Redesigning a Minibinder Against a Bleomycin Resistance Protein

The surface covered by the binder was a patch of strands and loops on a bleomycin resistance protein from Alphaproteobacteria, rich in aromatic rings and dotted with charges. The 88-residue minibinder met it mainly through its second and third helices and the loop between them. All structures and effects described here came from computation, not experiment.

Target sequence: MRLAGHPSGALAMHVTFGKSTPILRVSDMNRAVVYYTDVLGFRQNWGDSGFSELSRGEANIMLAHGDQGRGEAWLYVGVNDVDALRDEIAPKGAVIRQGPSNYPWGARELHVQDLDGNVLRFGSGATDEPFGPWLDENGIRWVYGADGRWRRSDQTPA

Starting binder: SFQETEEDEELLEKLVPLAEDILAGGDVKLEEFVSDPEELKTLMQTVRQMAIAAKAMGGPIKFSPKQKKQFRDMMRAIRDDYNERKKQ

Folding the sequences together gives this model.
Amino acid sequence: MRLAGHPSGALAMHVTFGKSTPILRVSDMNRAVVYYTDVLGFRQNWGDSGFSELSRGEANIMLAHGDQGRGEAWLYVGVNDVDALRDEIAPKGAVIRQGPSNYPWGARELHVQDLDGNVLRFGSGATDEPFGPWLDENGIRWVYGADGRWRRSDQTPA
Amino acid sequence: SFQETEEDEELLEKLVPLAEDILAGGDVKLEEFVSDPEELKTLMQTVRQMAIAAKAMGGPIKFSPKQKKQFRDMMRAIRDDYNERKKQ
Repeated sequence: MRLAGHPSGALAMHVTFGKSTPILRVSDMNRAVVYYTDVLGFRQNWGDSGFSELSRGEANIMLAHGDQGRGEAWLYVGVNDVDALRDEIAPKGAVIRQGPSNYPWGARELHVQDLDGNVLRFGSGATDEPFGPWLDENGIRWVYGADGRWRRSDQTPA
Repeated sequence: SFQETEEDEELLEKLVPLAEDILAGGDVKLEEFVSDPEELKTLMQTVRQMAIAAKAMGGPIKFSPKQKKQFRDMMRAIRDDYNERKKQ
């Protein structure tokens, strides 16, 4: 509680921020909602042909039909188990961009693409499996061979 | 040869507290671990990605012995590639 000193006699108001909610551009709202709900297991909370809000657990997203965004956004979504997620969504037709794979930064990740090129980068704790292929900041893909050597993807072993 | 120290095999675990420092707004000096510019770039990418993943997942970061060896082998491969390119 703040005491006097404010001209109005009320407590001073700090600007507070709440949770952000990403807005992903989609080209066909009906198809996008069906993909997120029926393939990716989200629930639609509300929406119409112009906007929809979807959630799964604590993950909240909005979809927008129109000129908000350009598509191809990337979201990182923490989950308890990316392998279990893959087993759930792949048979339903999820577009798996990559994984599940362990990465050198201690996450096991599954990258799922929606119908508009937006990517959900799902992550859970790394398992004991070896690191899989990964892309460095130079855009070079590194692959670990059976001989225990890392190679750039443009270098084919003999 | 197998004369690389256990410290090289433990490099990945040394990055975990640095990622936590980044999340707390701290300053990170990776130059203390390597002098090769491509190795440094790789370490910085790794630490940034650790911070991203740790923030999103909420779980502990840990590595198996095989993963530590893979990372050491990767740093060697990056160093060897850089040295080969300098010869050209």

Each round mutated the parent sequence, meaning the best binder so far.

In round 1, with T46I and K66A present, predicted binding was enhanced. Thr46 had only grazed the target's Pro104 and Trp105, whereas the nonpolar isoleucine packed against both rings. Position 66 made no steady contact either way, so T46I was the likelier cause, although it was not tested alone. Both mutations were carried forward.

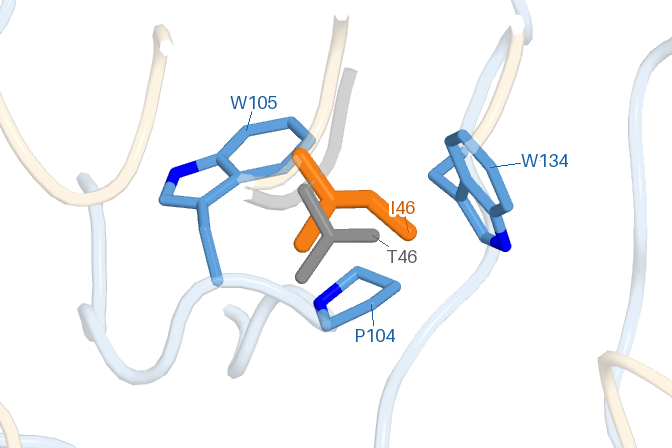
T46I beside target Pro104, Trp105 and Trp134, with the old side chain gray, the new one orange and target residues blue. In every panel, a dashed line is a polar contact in that particular model; a bond that most other predictions lack is treated as absent in the text.

In round 2, Q70Y and M74L left predicted binding essentially as it was. Tyr70 traded glutamine's hydrogen bonds with target Phe131 and Trp150 for one to the Asp128 backbone, while Leu74 preserved methionine's packing and added target Trp142. Gains and losses may have cancelled, and the parent sequence stayed.

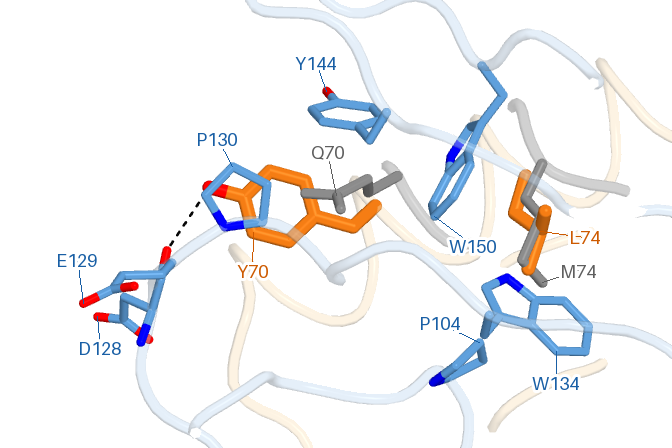
Q70Y and M74L near target Asp128, Pro130, Trp134 and Trp150.

Round 3 tried E38T and M74N, giving a binder predicted to be on par with the parent sequence. Position 38 remained peripheral. Asn74 lost contact with target Pro104 but hydrogen-bonded to Trp134, perhaps in compensation. Neither mutation was kept.

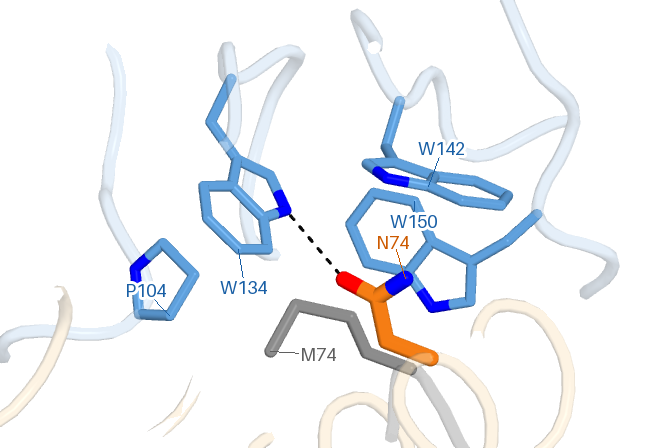
M74N among target Pro104, Trp134, Trp142 and Trp150.

With M50L and K62S in place, the round 4 binder was predicted to underperform the parent sequence. Leu50 still lay against target Trp105, and position 62 had no steady partner before or after. Branched leucine may have fitted the ring less well than flexible methionine, but the contacts gave no clear explanation.

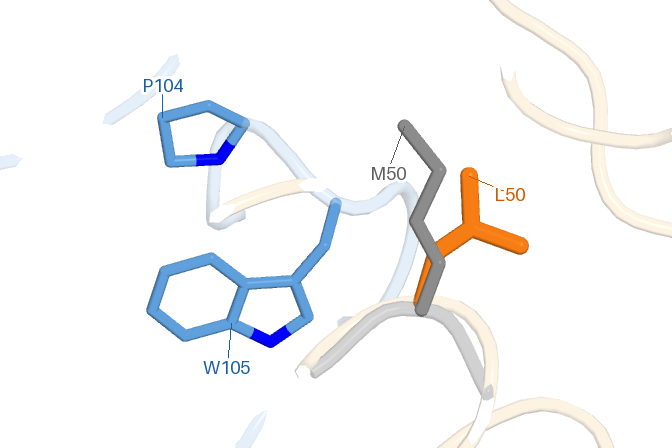
M50L beside target Pro104 and Trp105.

For K41A and F63M in round 5, the computed verdict was an impaired binder. Ala41 lost most of lysine's contact with target Glu137. Met63 still reached target Trp105, Gly106 and Phe131, but offered no aromatic ring. Either change could have been responsible.

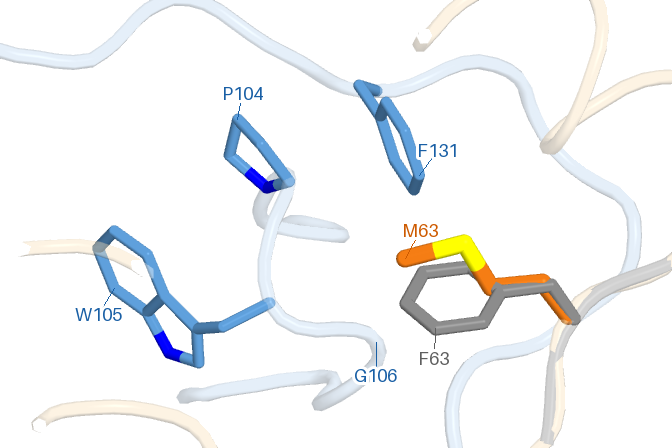
F63M with target Pro104, Trp105, Gly106 and Phe131.

In the presence of Q49D and Q70D in round 6, modelled binding was diminished. Asp49 turned a hydrogen bond with target Arg121 into a salt bridge, while the shorter Asp70 lost its packing against target Tyr144. Partly burying two charges may have cost more than the bridge returned.

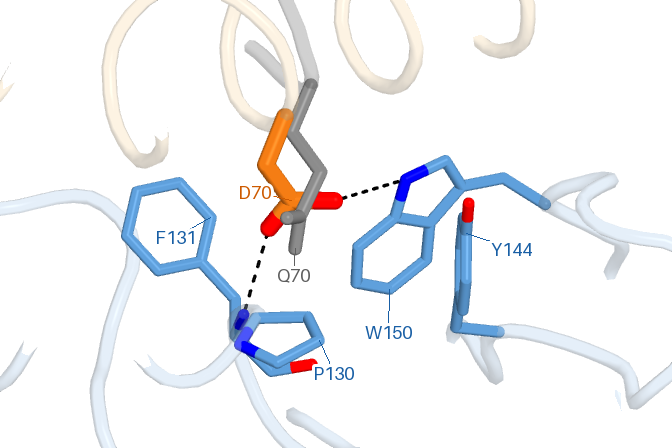
Q70D among target Pro130, Phe131, Tyr144 and Trp150.

What F71Y and I78R did in round 7 was reduce predicted binding. Position 71 still only brushed target Phe131. Arg78 kept isoleucine's contact with target Trp142 and formed salt bridges with Asp136 and Glu137, but the binder's Arg48 lost its own bridge to Glu137. The arginines may have competed for that partner.

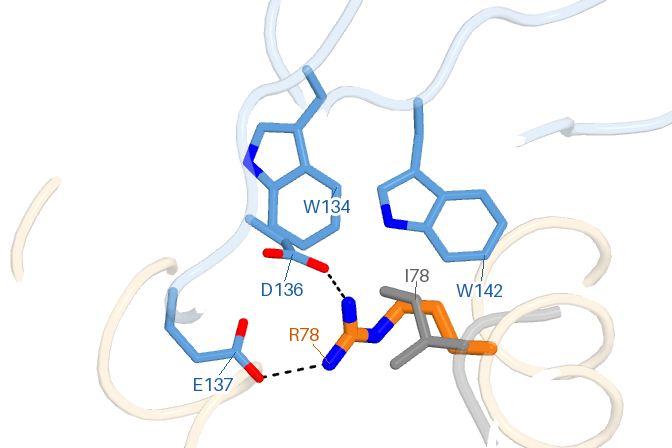
I78R near target Trp134, Asp136, Glu137 and Trp142.

Round 8 introduced I52G and F63W, and the binder was predicted to be looser than the parent sequence. Glycine, a poor helix former, removed the packing against target Tyr76. Trp63 hydrogen-bonded to the target's Pro104 backbone but gave up Trp105 and Gly106. Lost packing at either site was a plausible cause.

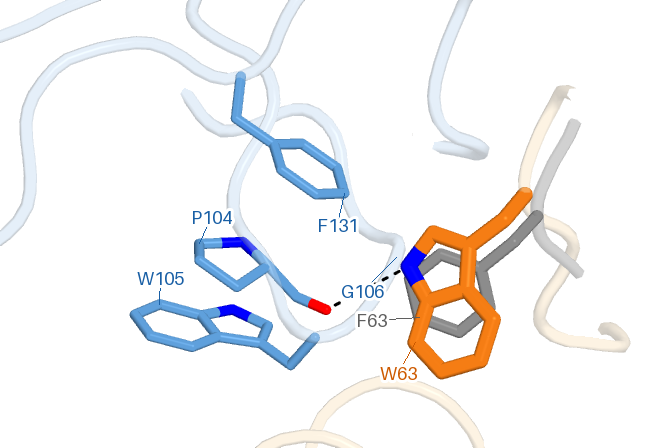
F63W with target Pro104, Trp105, Gly106 and Phe131.

With R48K and Q49E, the round 9 binder was expected to match the parent sequence, which was retained. Lys48 lost the salt bridge to target Glu137, while Glu49 formed one with target Arg121, albeit near the like-charged Glu109. One bridge may have offset the other.

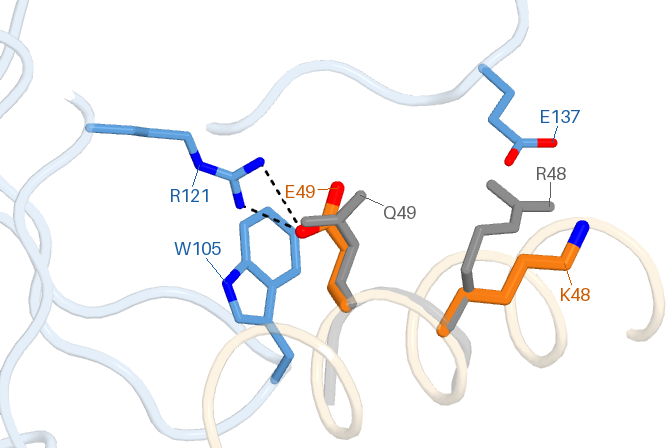
R48K and Q49E near target Trp105, Arg121 and Glu137.

Round 10 paired Q45V with Q49E, and the predicted verdict was weaker binding. Glu49 behaved as before, but Val45 lost glutamine's hydrogen bonds to the target backbone at Leu135 and Glu137, along with its packing against Asp136. Since Q49E had been tolerated in round 9, suspicion fell on Q45V.

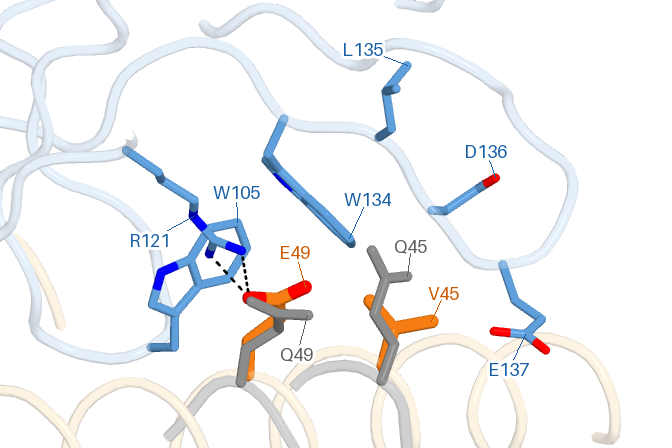
Q45V and Q49E near target Arg121, Leu135, Asp136 and Glu137.

In the presence of S1G and F63Y in round 11, computed binding appeared unaffected. Position 1 made no steady contact. Tyr63 lost target Trp105 but kept Gly106 and Phe131, and hydrogen-bonded to the backbone of Pro104 and Gly106. This seemed an even exchange, and the parent sequence stood.

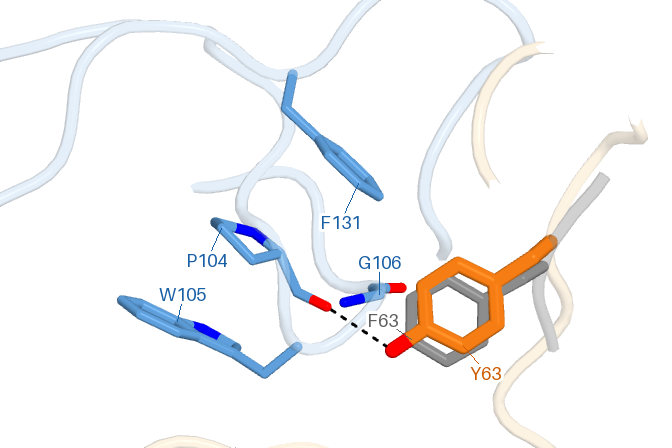
F63Y with target Pro104, Trp105, Gly106 and Phe131.

In round 12, A53L and A56V sharply reduced predicted binding. Ala53 had scarcely reached the target, whereas leucine pressed against its Trp105, Gly106 and Ala107. Val56, like alanine, met target Tyr76. The larger side chains may have wedged the helix away from a closely fitting surface.

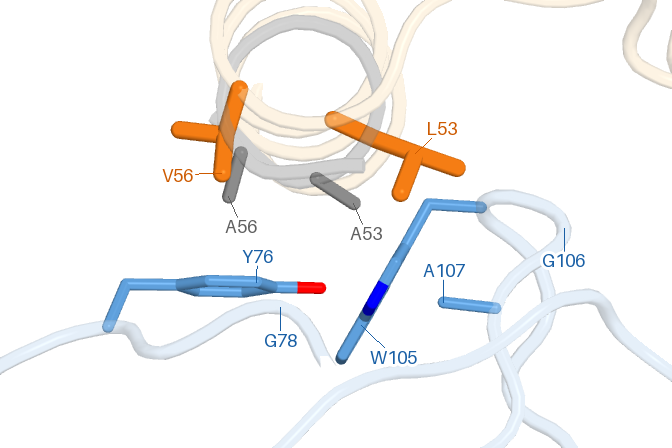
A53L and A56V facing target Tyr76, Trp105, Gly106 and Ala107.

Round 13 combined Q45V and Q67K, giving a binder predicted to be far looser than the parent sequence. Val45 again forfeited hydrogen bonds, and the binder's Arg48 lost its salt bridge. Lys67 retained glutamine's partners and added target Asn102 and Asp128, so its contacts did not explain the deeper fall, though confining a charge there may have been costly.

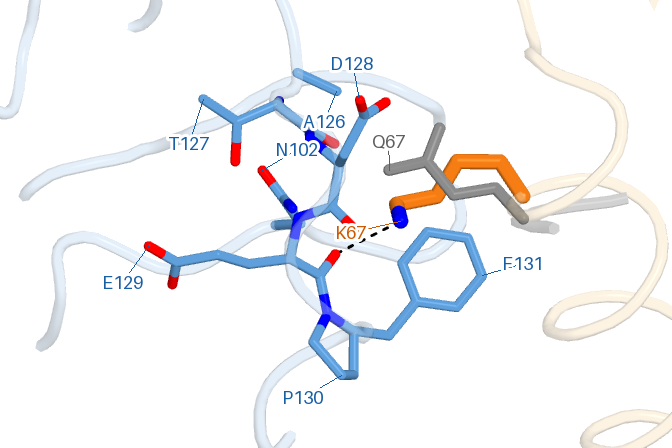
Q67K beside target Asn102, Thr127, Asp128, Glu129 and Phe131.

With M50F and F63Q in place in round 14, modelled binding fell short of that of the parent sequence. Phe50 maintained contact with target Trp105, but Gln63 lost phenylalanine's packing, and the binder's Gln67 let go of target Glu129 and Phe131. The ring at position 63 may have supported its neighbors as well.

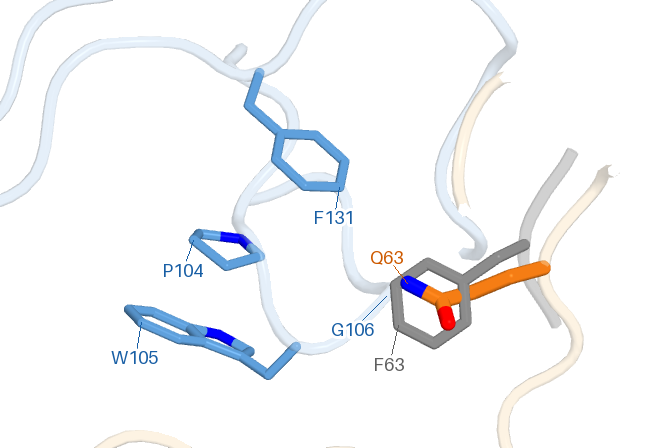
F63Q with target Pro104, Trp105, Gly106 and Phe131.

For K41N and F71W in round 15, the computed verdict was an equivalent binder. Asn41 exchanged packing against target Glu137 for a hydrogen bond to Asn138. Trp71 rested against target Pro104 and Phe131, where phenylalanine had made little contact. The added bulk brought no evident advantage, and neither mutation was kept.

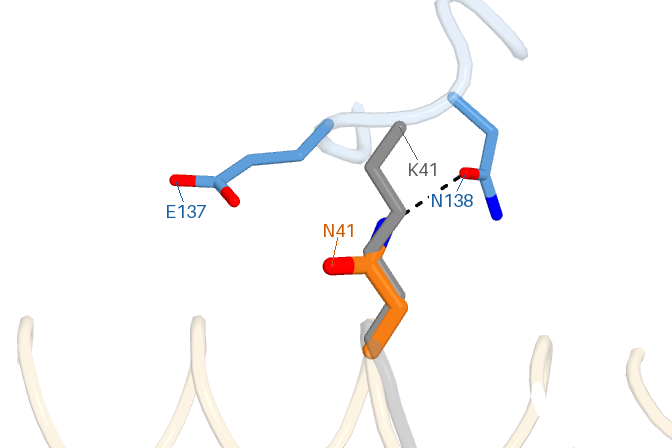
K41N beside target Glu137 and Asn138.

With Q49D and F71V present in round 16, predicted binding was diminished. Val71 made firmer contact with target Phe131 than phenylalanine had, and Asp49 again bridged to target Arg121. Both aspartate variants had now fared worse, suggesting that a short acid suited position 49 poorly, although neither isolated it.

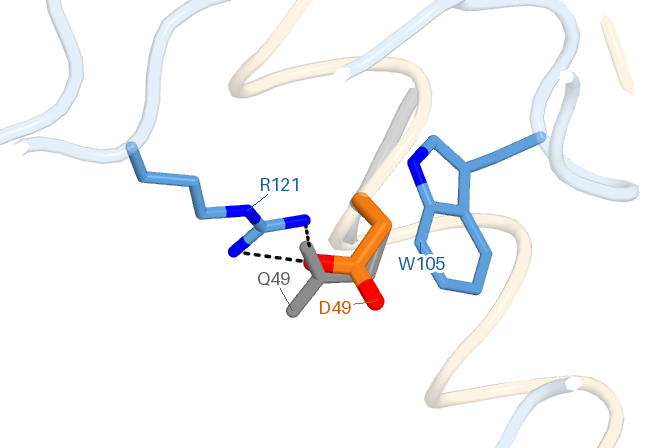
Q49D beside target Trp105 and Arg121.

What D73Q and A77D did in round 17 was boost predicted binding. Both original residues had merely skimmed the target. Gln73 now packed against target Arg149, while Asp77 formed a salt bridge with that arginine, hydrogen-bonded to the Trp150 backbone and packed against both. Moving the negative charge one helical turn probably gave it a better partner. Both mutations entered the parent sequence.

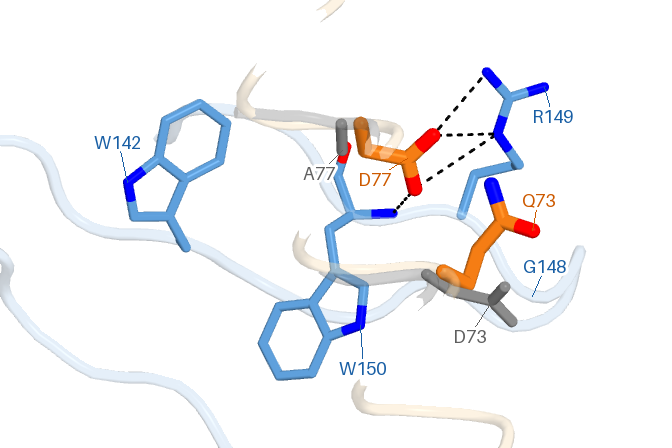
D73Q and A77D near target Trp142, Gly148, Arg149 and Trp150.

Round 18 tried K41R and M57N, giving predicted binding on par with the new parent sequence. Arg41 lost the hydrogen bond that lysine now made to target Asn138. Asn57 gave up target Ala107 and Gly125 but hydrogen-bonded to Tyr76, perhaps balancing the losses. Neither mutation was adopted.

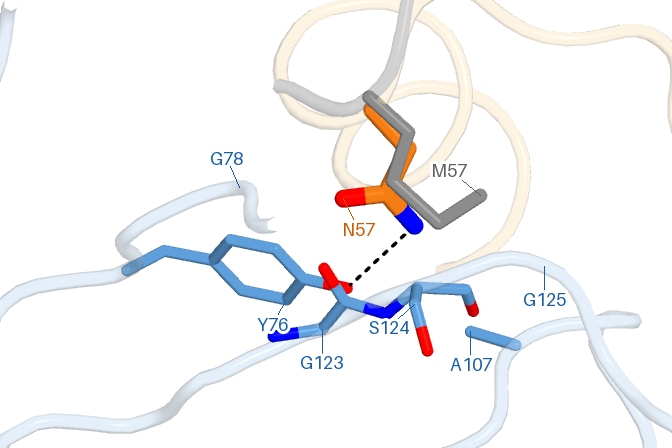
M57N among target Tyr76, Ala107, Gly123, Ser124 and Gly125.

The best design overall came from round 17. It carried T46I, K66A, D73Q and A77D, had a confidently modelled interface, and was predicted to bind far better than the starting binder.

Final binder: SFQETEEDEELLEKLVPLAEDILAGGDVKLEEFVSDPEELKTLMQIVRQMAIAAKAMGGPIKFSPAQKKQFRQMMRDIRDDYNERKKQ

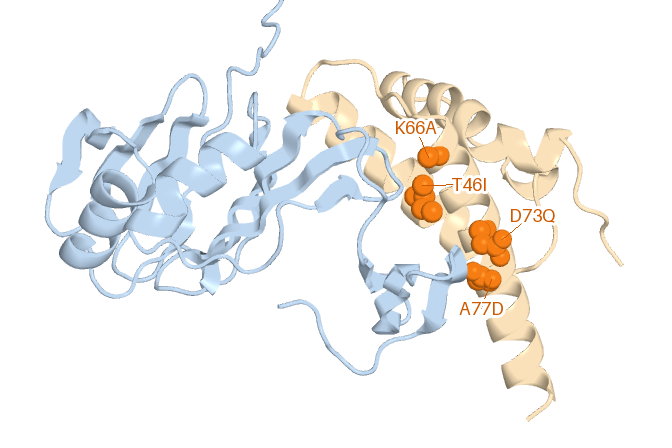
The final complex, with the target pale blue, the binder pale orange and side chains that differ from the start as orange spheres.

The predictions favored a nonpolar center, with binder Ile46, Met50 and a phenylalanine or tyrosine at 63 covering the target from Pro104 to Gly106. Binder Ile52 lay against target Tyr76, with small alanines preferred at 53 and 56. Binder Met74 and Ile78 covered further target tryptophans, though position 74 also tolerated leucine and asparagine.

Around this center, the models favored binder glutamines at 45, 67 and 70 for bonding to the target backbone, and glutamine or possibly glutamate at 49 facing target Arg121. The best design paired binder Arg48, Asp77 and Asp81 with target Glu137, Arg149 and Arg152, respectively, with Gln73 alongside Asp77. Because mutations came in pairs, individual blame remained an inference, but the predictions argued against enlarging 53 and 56 together, replacing those backbone-binding glutamines with valine or charged residues, and placing aspartate at 49, glycine at 52, arginine at 78, or an oversized or nonaromatic side chain at 63.